# A nanobody on MoryE10_24710, one change at a time

The surface in question belongs to UPF0250 protein MoryE10_24710 from *Methylogaea oryzae*. The patch the binder covers has three parts. A helix offers Q69, L72, D73, Y76 and R77, then runs out at S80 and S81. Beside it, a strand from L86 to L89 presents greasy side chains and an exposed backbone. Around these sit M20 and several positively charged residues: R22, R53 and R56. A binder therefore meets a polar helix with an acid on it, an oily strip, and a basic rim.

Target: MSEAAQPLLTFPCDFPIKAMGRDGEGFEATVLELVRRHAPDLRENAVAIRPSRNGRYLSVTVTVRAVSQEQLDAIYRELSSSEAVLMAL

The binder is a nanobody, a single antibody domain that makes contact mainly through three loops, CDR1, CDR2 and CDR3. Residues are numbered straight along each chain as shown, not by an antibody scheme.

Starting nanobody: EVQLVESGGGLVQTGGSLRLSCTASGSISGFKFMGWYRQVPGTQYELVAGIPKFAPDIYEDSVKGRFTISRDNAKNTLYLQMNSLKPEDTGMYYCAGQSFDSVDPSWGQGTQVTVSS

Computed backbone of the complex, before any changes:
Amino acid sequence: MSEAAQPLLTFPCDFPIKAMGRDGEGFEATVLELVRRHAPDLRENAVAIRPSRNGRYLSVTVTVRAVSQEQLDAIYRELSSSEAVLMAL
Amino acid sequence: EVQLVESGGGLVQTGGSLRLSCTASGSISGFKFMGWYRQVPGTQYELVAGIPKFAPDIYEDSVKGRFTISRDNAKNTLYLQMNSLKPEDTGMYYCAGQSFDSVDPSWGQGTQVTVSS
């Protein structure tokens, strides 16, 4: 949740990273590229995609085995800097 | 850092209406996306409706035609008009936004919406 006063993660953990963007060619690939820069060993079932009903937007969830807060922060920094990613959760 | 505060939730009967407001402590013009999410405890957050900066508004299928998202940049406020409410709309509603220059999204504390039969 966004109330960030006290939450701490215990590493390693499976952490679902959700990115939302326009449903266009390559959004899933873009999200995966950005995540893999800091989490290269994604499992085969790590990715779930949910398109909007009208096809304009995608939600891509990538579950990473996170080993540190620094790793997660780096991934979110990549996603937040991308114009293709409307919001990263 | 921009803070978001939700209001307008409450208890309402099936078929009723509520208007949620989300007031920002600063300008919302820098957000690439703003939206409303909802959660029933123990479940995942669900995007209810959103306003991307350069694209048409987004609505979750079950609320399309019943809910209307809007914003007033002069008041730094995001709105969700909820009509024809159903019990399955019950949940905690959160305002959220992502700016181009922030790593973390901004989230409000939430406002409870409860729809009784």

Every structure and every binding outcome below is computed, not measured. The starting design has no confident predicted pose, so its contacts can't be read. It serves as the first working design, and each new design is compared with the working design of the moment.

## 1. Q to L at position 98

This design makes one change, Q to L at position 98, near the start of CDR3. The change is expected to weaken the complex with the target, so the working design stays as it is.

Glutamine is polar and can hydrogen-bond through its side chain; leucine is similar in size but purely greasy. Neither version has a confident pose, so no contact is available to explain the prediction.

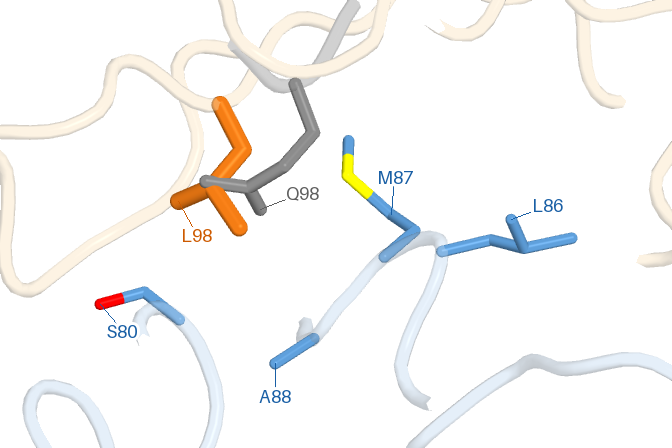
*Q98L in close-up, with the old side chain in gray, the new one in orange and target residues S80, L86, M87 and A88 in blue. Here and below, any dashes link polar atoms that lie close in one sampled model; some don't hold up in repeat predictions, and the text doesn't count them.*

## 2. P to T at position 52

Here P becomes T at position 52, in CDR2. Set against the working design, the variant's predicted binding is inferior, and P52 is kept.

Proline stiffens a loop, while threonine leaves the backbone freer and adds a hydroxyl. A loss of stiffness could matter, but that is only an inference: the pose is uncertain both before and after.

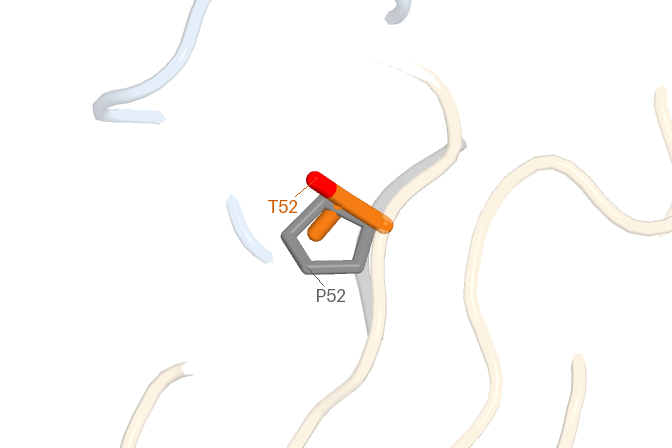
*P52T in close-up, with the old binder laid onto the new pose; no target residue is close enough to be drawn.*

## 3. I to P at position 58

This design changes I to P at position 58, toward the end of CDR2. The model classes the change as affinity-neutral, and the working design is carried on without it.

The swap trades a bulky, greasy side chain for a rigid ring, which is not a small edit. With no confident pose on either side, the contacts can't say why the prediction barely responds.

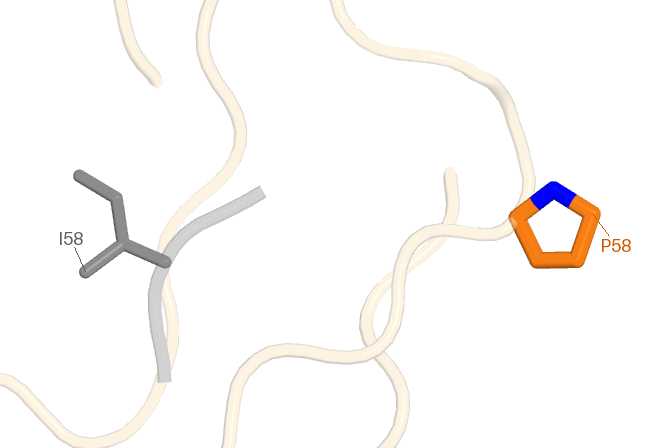
*I58P in close-up, with the old binder laid onto the new pose; no target residue is close enough to be drawn.*

## 4. F to S at position 100, D to Y at position 104

Two changes arrive together in CDR3: F to S at position 100 and D to Y at position 104. Predicted binding goes up, and both changes enter the working design.

A readable pose now appears. The binder's Y104 lies against the target's Q6, D73 and Y76 and hydrogen-bonds to Q69 and D73. S100 makes only slight contact with S80 and S81. One plausible reason for the gain is charge: an aspartate at 104 would bring a negative charge toward the target's own D73, whereas tyrosine is neutral, aromatic and able to hydrogen-bond. The two changes were not separated, so neither can be given the credit.

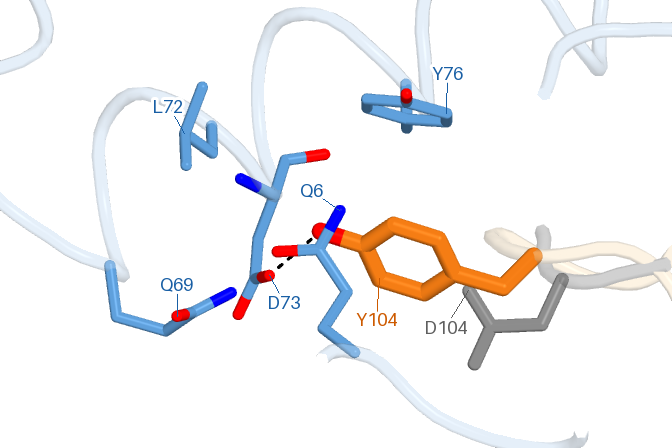
*D104Y in close-up, with target residues Q6, Q69, L72, D73 and Y76.*

## 5. Y to F at position 104, P to I at position 105

This design changes two neighbors in CDR3, Y to F at position 104 and P to I at position 105. Together they are expected to weaken the complex with the target by a large margin, and neither is kept.

In the working design, Y104 hydrogen-bonds to Q69 and D73, and P105 packs against M87. The variant has no confident pose. Phenylalanine keeps tyrosine's ring but lacks its hydroxyl, so the lost hydrogen bonds may be part of the story. How much belongs to position 105 can't be told from this pair.

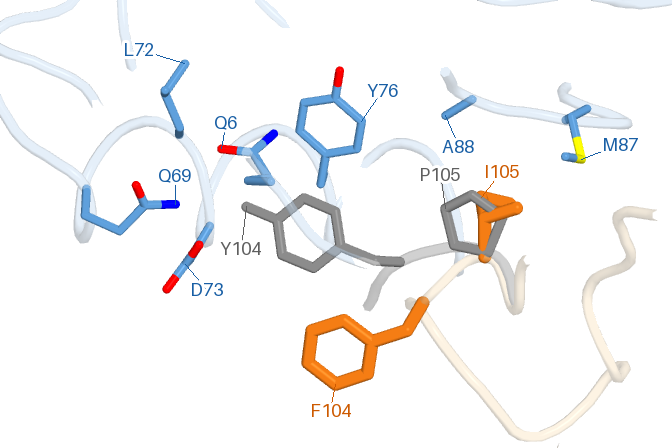
*Y104F and P105I in close-up, with the variant laid onto the earlier design's pose and target residues Q6, Q69, L72, D73, Y76, M87 and A88.*

## 6. Q to L at position 98

The change of Q to L at position 98 returns, now made in a working design that carries S100 and Y104. The variant's predicted binding is again inferior to that of the working design, and Q98 stays.

This time there is a pose to consult. Q98 packs on the target's M87, and its side chain hydrogen-bonds to the backbone of A88, on the exposed strand. Leucine could still offer grease to M87 but cannot make that hydrogen bond, which may contribute to the drop. With leucine in place, the confident pose is gone.

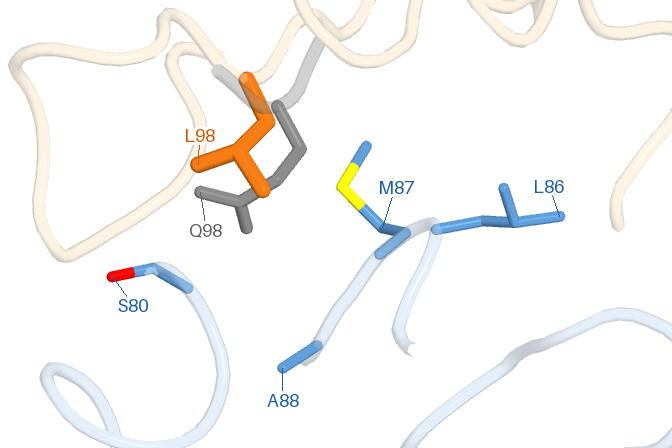
*Q98L in close-up, with target residues S80, L86, M87 and A88.*

## 7. Y to E at position 104

A single change, Y to E at position 104, puts an acid in the middle of CDR3. It is classed as affinity-reducing, with a large predicted effect, and the working design keeps its tyrosine.

The tyrosine's contacts with Q6, Q69, D73 and Y76 give way to no confident pose at all. Glutamate can hydrogen-bond, but it is negatively charged, and so is the target's D73. Repulsion between the two is a likely reason, and it fits the idea that an acid is a poor match for this spot.

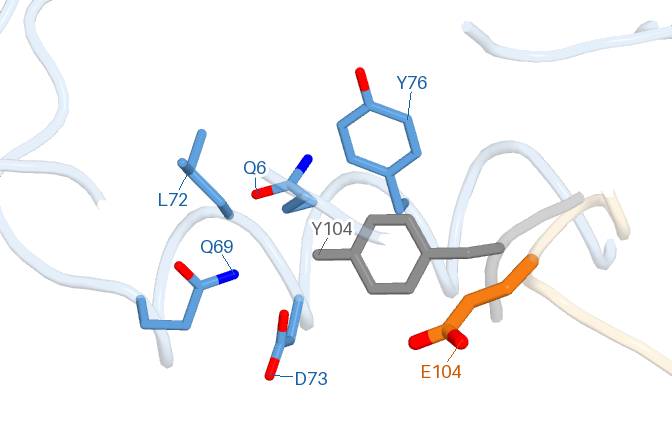
*Y104E in close-up, with the variant laid onto the earlier design's pose and target residues Q6, Q69, L72, D73 and Y76.*

## 8. Y to F at position 104

Here Y becomes F at position 104, with P105 left alone. Predicted binding goes down, again by a large margin, and the change is dropped.

This is a clean test of one hydroxyl group. The aromatic ring remains, the ability to hydrogen-bond through the side chain goes, and the confident pose goes with it. The inference is that Q69 and D73 want a polar partner, not just a flat ring. The result also shows that this change alone is enough for a large predicted loss, whatever P105I added in the earlier pair.

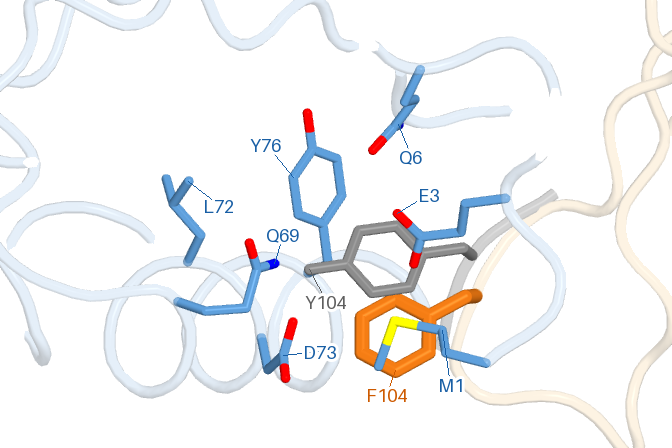
*Y104F in close-up, with target residues M1, E3, Q6, Q69, L72, D73 and Y76.*

## 9. F to K at position 54, V to P at position 103

This design pairs a change in CDR2, F to K at position 54, with one in CDR3, V to P at position 103. The pair is expected to strengthen the complex with the target, and both changes are carried forward.

The contacts give little away. Neither F54 nor K54 holds a steady contact with the target. V103 packs on D73, Y76 and R77; P103 keeps the last two and loses D73. Proline's rigidity might help hold CDR3 in shape, but this is a guess, and the two changes can't be told apart.

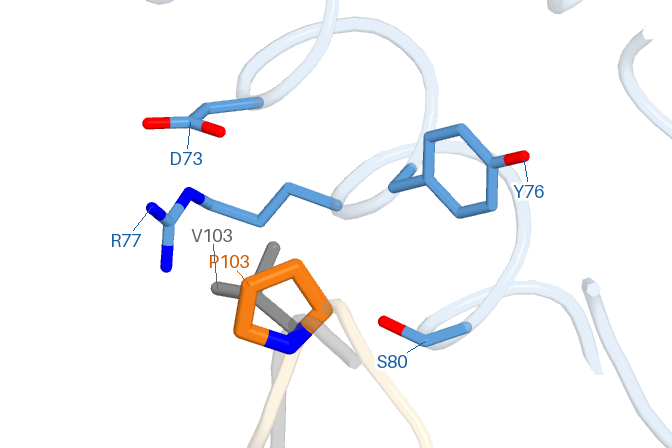
*V103P in close-up, with target residues D73, Y76, R77 and S80.*

## 10. A to G at position 55

The change is A to G at position 55, in CDR2 beside the new K54. Compared with the working design, the variant's predicted binding is superior, and G55 joins it.

The residue itself does less than before: A55 lightly touches R22 and Y57, and G55 touches only R22. The gain is next door, where the backbone of K54 now hydrogen-bonds to the target's R22. Glycine is the smallest and most flexible residue, so it may let the loop settle into a position that allows this bond.

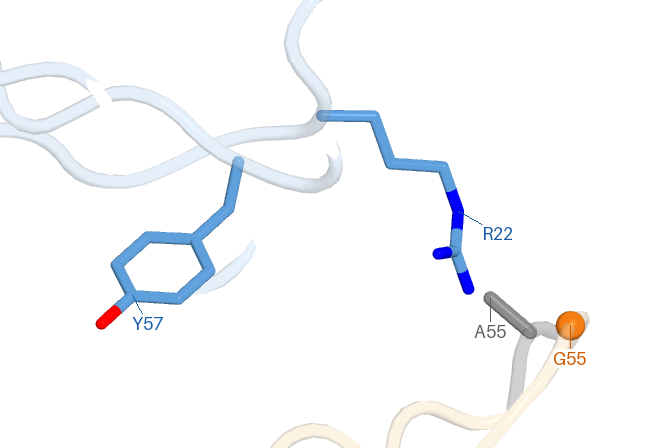
*A55G in close-up, with target residues R22 and Y57.*

## 11. Y to V at position 104

Position 104 changes from Y to V. The model classes this as affinity-reducing, by a large margin, and the tyrosine stays.

In the current working design, Y104 hydrogen-bonds to D73 and packs on D73 and Y76. Valine is small and greasy, with neither a ring to spread over Y76 nor a polar group for D73. Losing both at once probably explains the drop, and no confident pose remains.

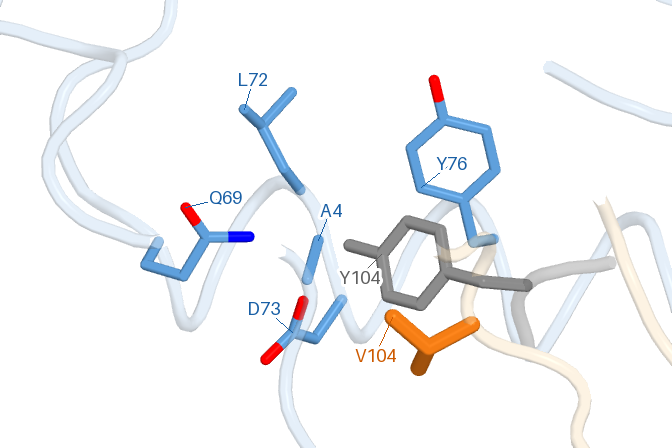
*Y104V in close-up, with target residues A4, Q69, L72, D73 and Y76.*

## 12. P to E at position 56, Y to N at position 104

Two loops change together here: P to E at position 56 in CDR2, and Y to N at position 104 in CDR3. Predicted binding goes down sharply, and neither change is kept.

P56 only grazes R22 to begin with, and E56 finds no steady contact, even though its negative charge might be expected to suit that arginine. N104 also loses its hold on D73 and Y76. Asparagine is polar but much smaller than tyrosine and has no ring, so polarity alone may not be enough at 104. Since the changes came as a pair, that remains a suggestion.

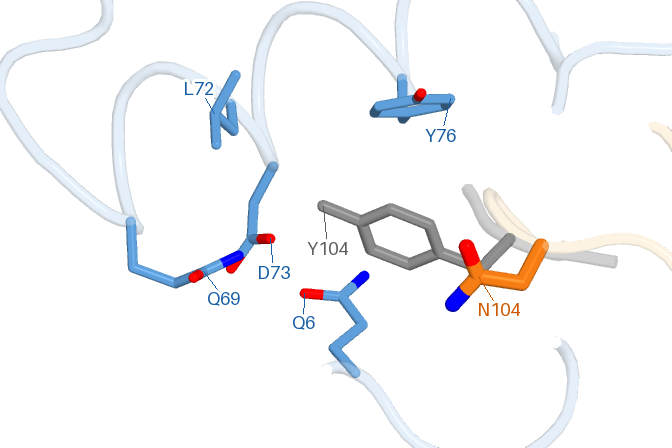
*Y104N in close-up, with target residues Q6, Q69, L72, D73 and Y76.*

## 13. K to I at position 32

This design changes K to I at position 32, in CDR1. It is expected to weaken the complex with the target by a large margin, so K32 remains.

In the working design, the side chain of K32 hydrogen-bonds to the target's backbone at S80, S82 and V85, and packs on S80 and L86. It sits where the helix ends and the chain turns toward the strand. Isoleucine can pack, but its side chain can't hydrogen-bond, which is a likely reason for the loss of both predicted binding and a confident pose.

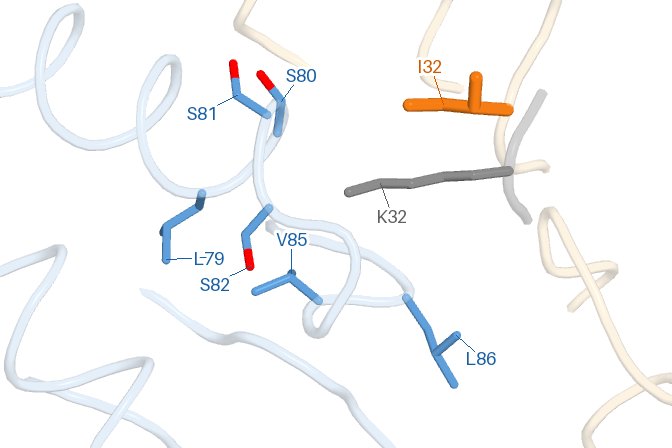
*K32I in close-up, with target residues L79, S80, S81, S82, V85 and L86.*

## 14. Q to L at position 98

Q to L at position 98 is tried once more, in a working design that now also carries K54, G55 and P103. This time its predicted binding is indistinguishable from that of the working design, which continues with Q98.

L98 keeps its packing on M87 and adds S80, but gives up the hydrogen bond to the backbone of A88. Elsewhere, the binder's W107 loses its packing on M87. Perhaps the extra greasy contact offsets the lost polar one. The same change is predicted to be harmful in two earlier backgrounds, so its effect depends on the rest of the binder.

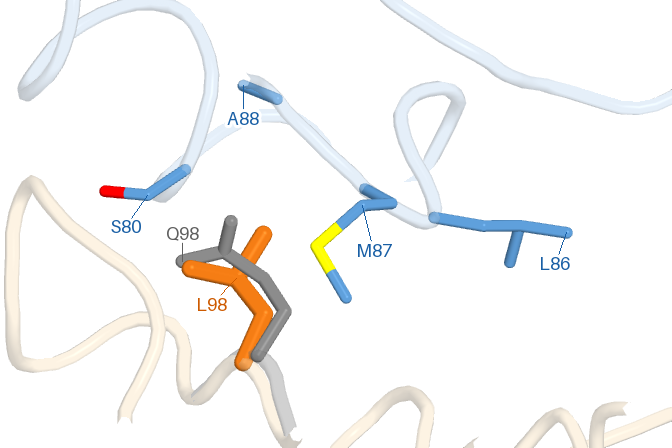
*Q98L in close-up, with target residues S80, L86, M87 and A88.*

## 15. P to G at position 52, Y to M at position 104

The pair here is P to G at position 52 in CDR2 and Y to M at position 104 in CDR3. It is classed as affinity-reducing, with a large predicted effect, and the working design is unchanged.

P52 lightly touches R22 and L86, while Y104 holds D73 and Y76. Neither replacement has a confident pose. Methionine is long and greasy but has no aromatic ring or hydroxyl, so it is a poor stand-in for tyrosine beside D73. Glycine at 52 may also loosen its loop, and the pair doesn't reveal the share of each.

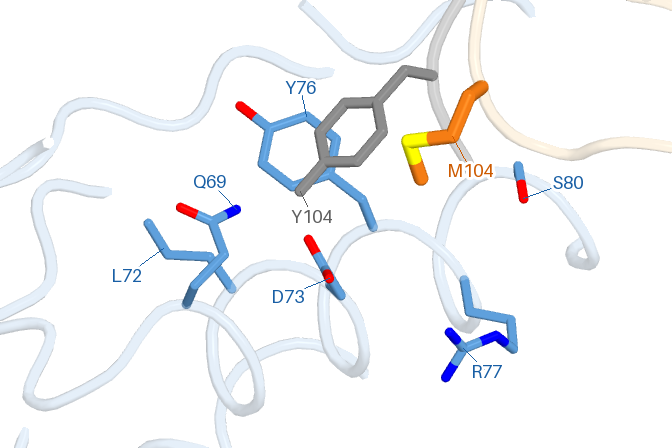
*Y104M in close-up, with the variant laid onto the earlier design's pose and target residues Q69, L72, D73, Y76, R77 and S80.*

## 16. S to F at position 99

This design changes S to F at position 99, in CDR3. Predicted binding goes down by a large margin, and S99 is retained.

S99 makes only slight contact with S80, and F99 has no steady contact. The consequences spread along the loop: the backbone of S102 loses its hydrogen bond to S80, while A96 gains packing on M87. Phenylalanine is far larger than serine, and its bulk probably pushes CDR3 out of its earlier arrangement.

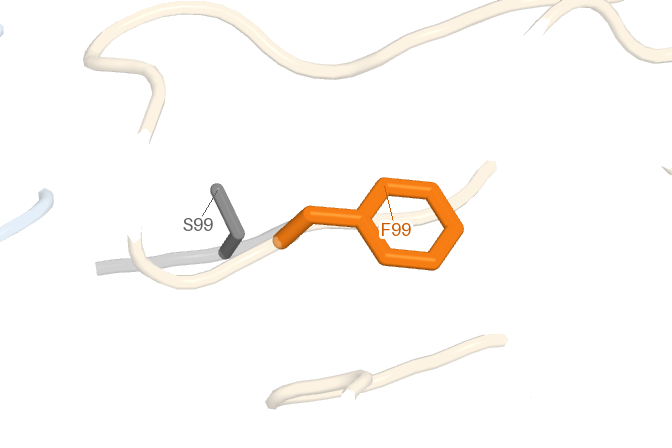
*S99F in close-up; no target residue is close enough to be drawn.*

## 17. P to D at position 52, P to F at position 103

Two prolines are replaced, P to D at position 52 in CDR2 and P to F at position 103 in CDR3. The pair is expected to weaken the complex with the target by a large margin, and both prolines stay.

Some contacts look attractive. D52 forms a salt bridge with R22 and packs on L86, and F103 still packs on Y76 and R77. However, the backbone of S102 again loses its hydrogen bond to S80. Removing two rigid residues may cost the loops their shape, though the contacts can't divide the blame. One new salt bridge is no guarantee of a better predicted complex.

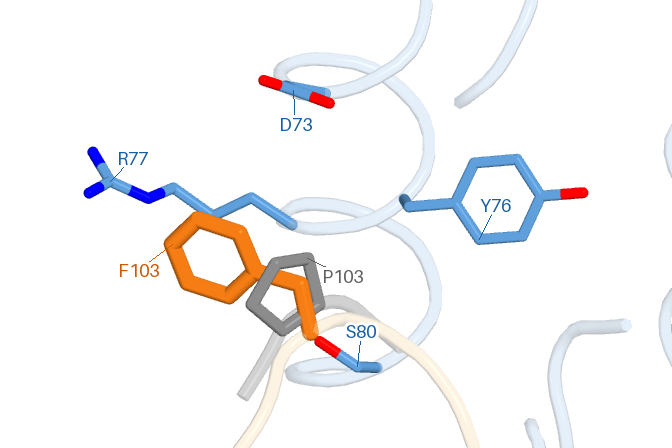
*P103F in close-up, with target residues D73, Y76, R77 and S80.*

## 18. S to E at position 102

A single change, S to E at position 102, adds a negative charge to CDR3. Against the working design, its predicted binding is superior, and E102 is carried forward.

The listed contact is the same before and after: the backbone at position 102 hydrogen-bonds to the target's S80. The new side chain has no recorded contact of its own, so the interface doesn't explain the improvement.

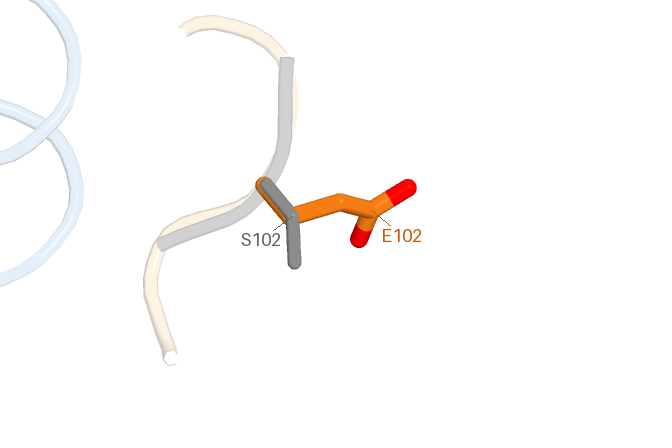
*S102E in close-up; no target residue is close enough to be drawn.*

## 19. S to L at position 100, P to N at position 103

This design changes S to L at position 100 and P to N at position 103, both in CDR3. The pair is classed as affinity-reducing, by a large predicted margin, and neither change is adopted.

The contacts hardly foretell this. L100 still grazes S80 but no longer S81, and N103 packs on Y76 and R77 just as P103 does. There are even gains: K32 hydrogen-bonds to the backbone of L79, and A96 packs on M87. Asparagine is less rigid than proline, which may matter to the loop, but the effects of the two changes remain tangled.

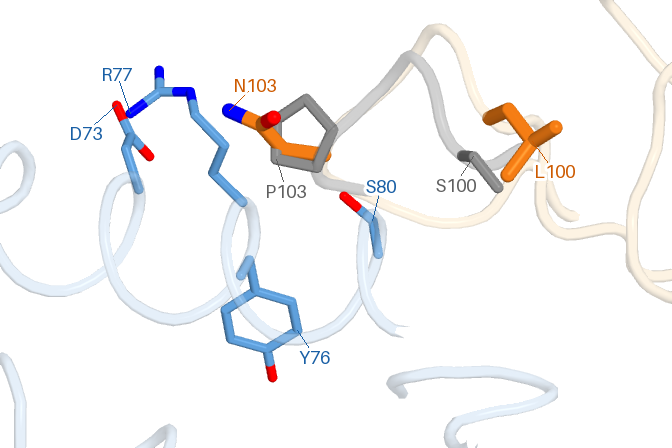
*S100L and P103N in close-up, with target residues D73, Y76, R77 and S80.*

## The design that comes out ahead

The best design overall is the one reached with S102E. It carries K54, G55, S100, E102, P103 and Y104, and it is predicted to bind far better than the start, with a moderately confident pose.

Final nanobody: EVQLVESGGGLVQTGGSLRLSCTASGSISGFKFMGWYRQVPGTQYELVAGIPKKGPDIYEDSVKGRFTISRDNAKNTLYLQMNSLKPEDTGMYYCAGQSSDEPYPSWGQGTQVTVSS

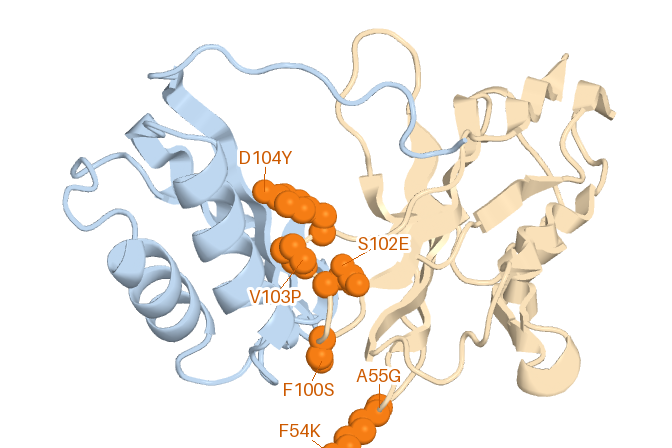
*The whole final complex, with the target in pale blue, the binder in pale orange and the side chains that differ from the start as orange spheres.*

## What this target wants from a binder

The predictions favor a tyrosine at binder position 104 above all. It faces Q69, D73 and Y76, where a side chain needs both an aromatic ring and a polar group. Phenylalanine, valine and glutamate each bring a large predicted loss on their own. Asparagine and methionine also appear in failing pairs, though their share is unproven. Acids near D73 are best avoided.

Position 32 favors a lysine, whose side chain can reach the exposed backbone around S80, S82 and V85; the greasy isoleucine is predicted to do much worse. At 98, glutamine can pack on M87 and hydrogen-bond to the backbone of A88. It is the safer choice, although leucine is predicted to do equally well in one later background.

The rest of CDR3 seems to need its shape. Position 99 favors a small serine over a bulky phenylalanine. Proline at 103 arrives in a successful pair, and both replacements fall in failing pairs, so the case for it is suggestive, not settled. Glutamate at 102 is favored for reasons the contacts don't show.

In CDR2, glycine at 55 is favored, alongside a backbone hydrogen bond from K54 to R22. In the final pose, the side chain of K54 also forms a salt bridge with E83. Proline at 52 is favored over threonine, while its other replacements were tested only in pairs.

The oily strip of M20, L86 and M87 is met by the binder's F33, Y37, L47 and W107, which suggests keeping greasy and aromatic side chains there, though none of these was varied. On the basic rim, D61 pairs with R53, a sensible match of opposite charges, while K64 sits near R56 with the same charge. Neither was tested, but the general rule is to meet this rim with acids or neutral residues and to keep added positive charge away from it.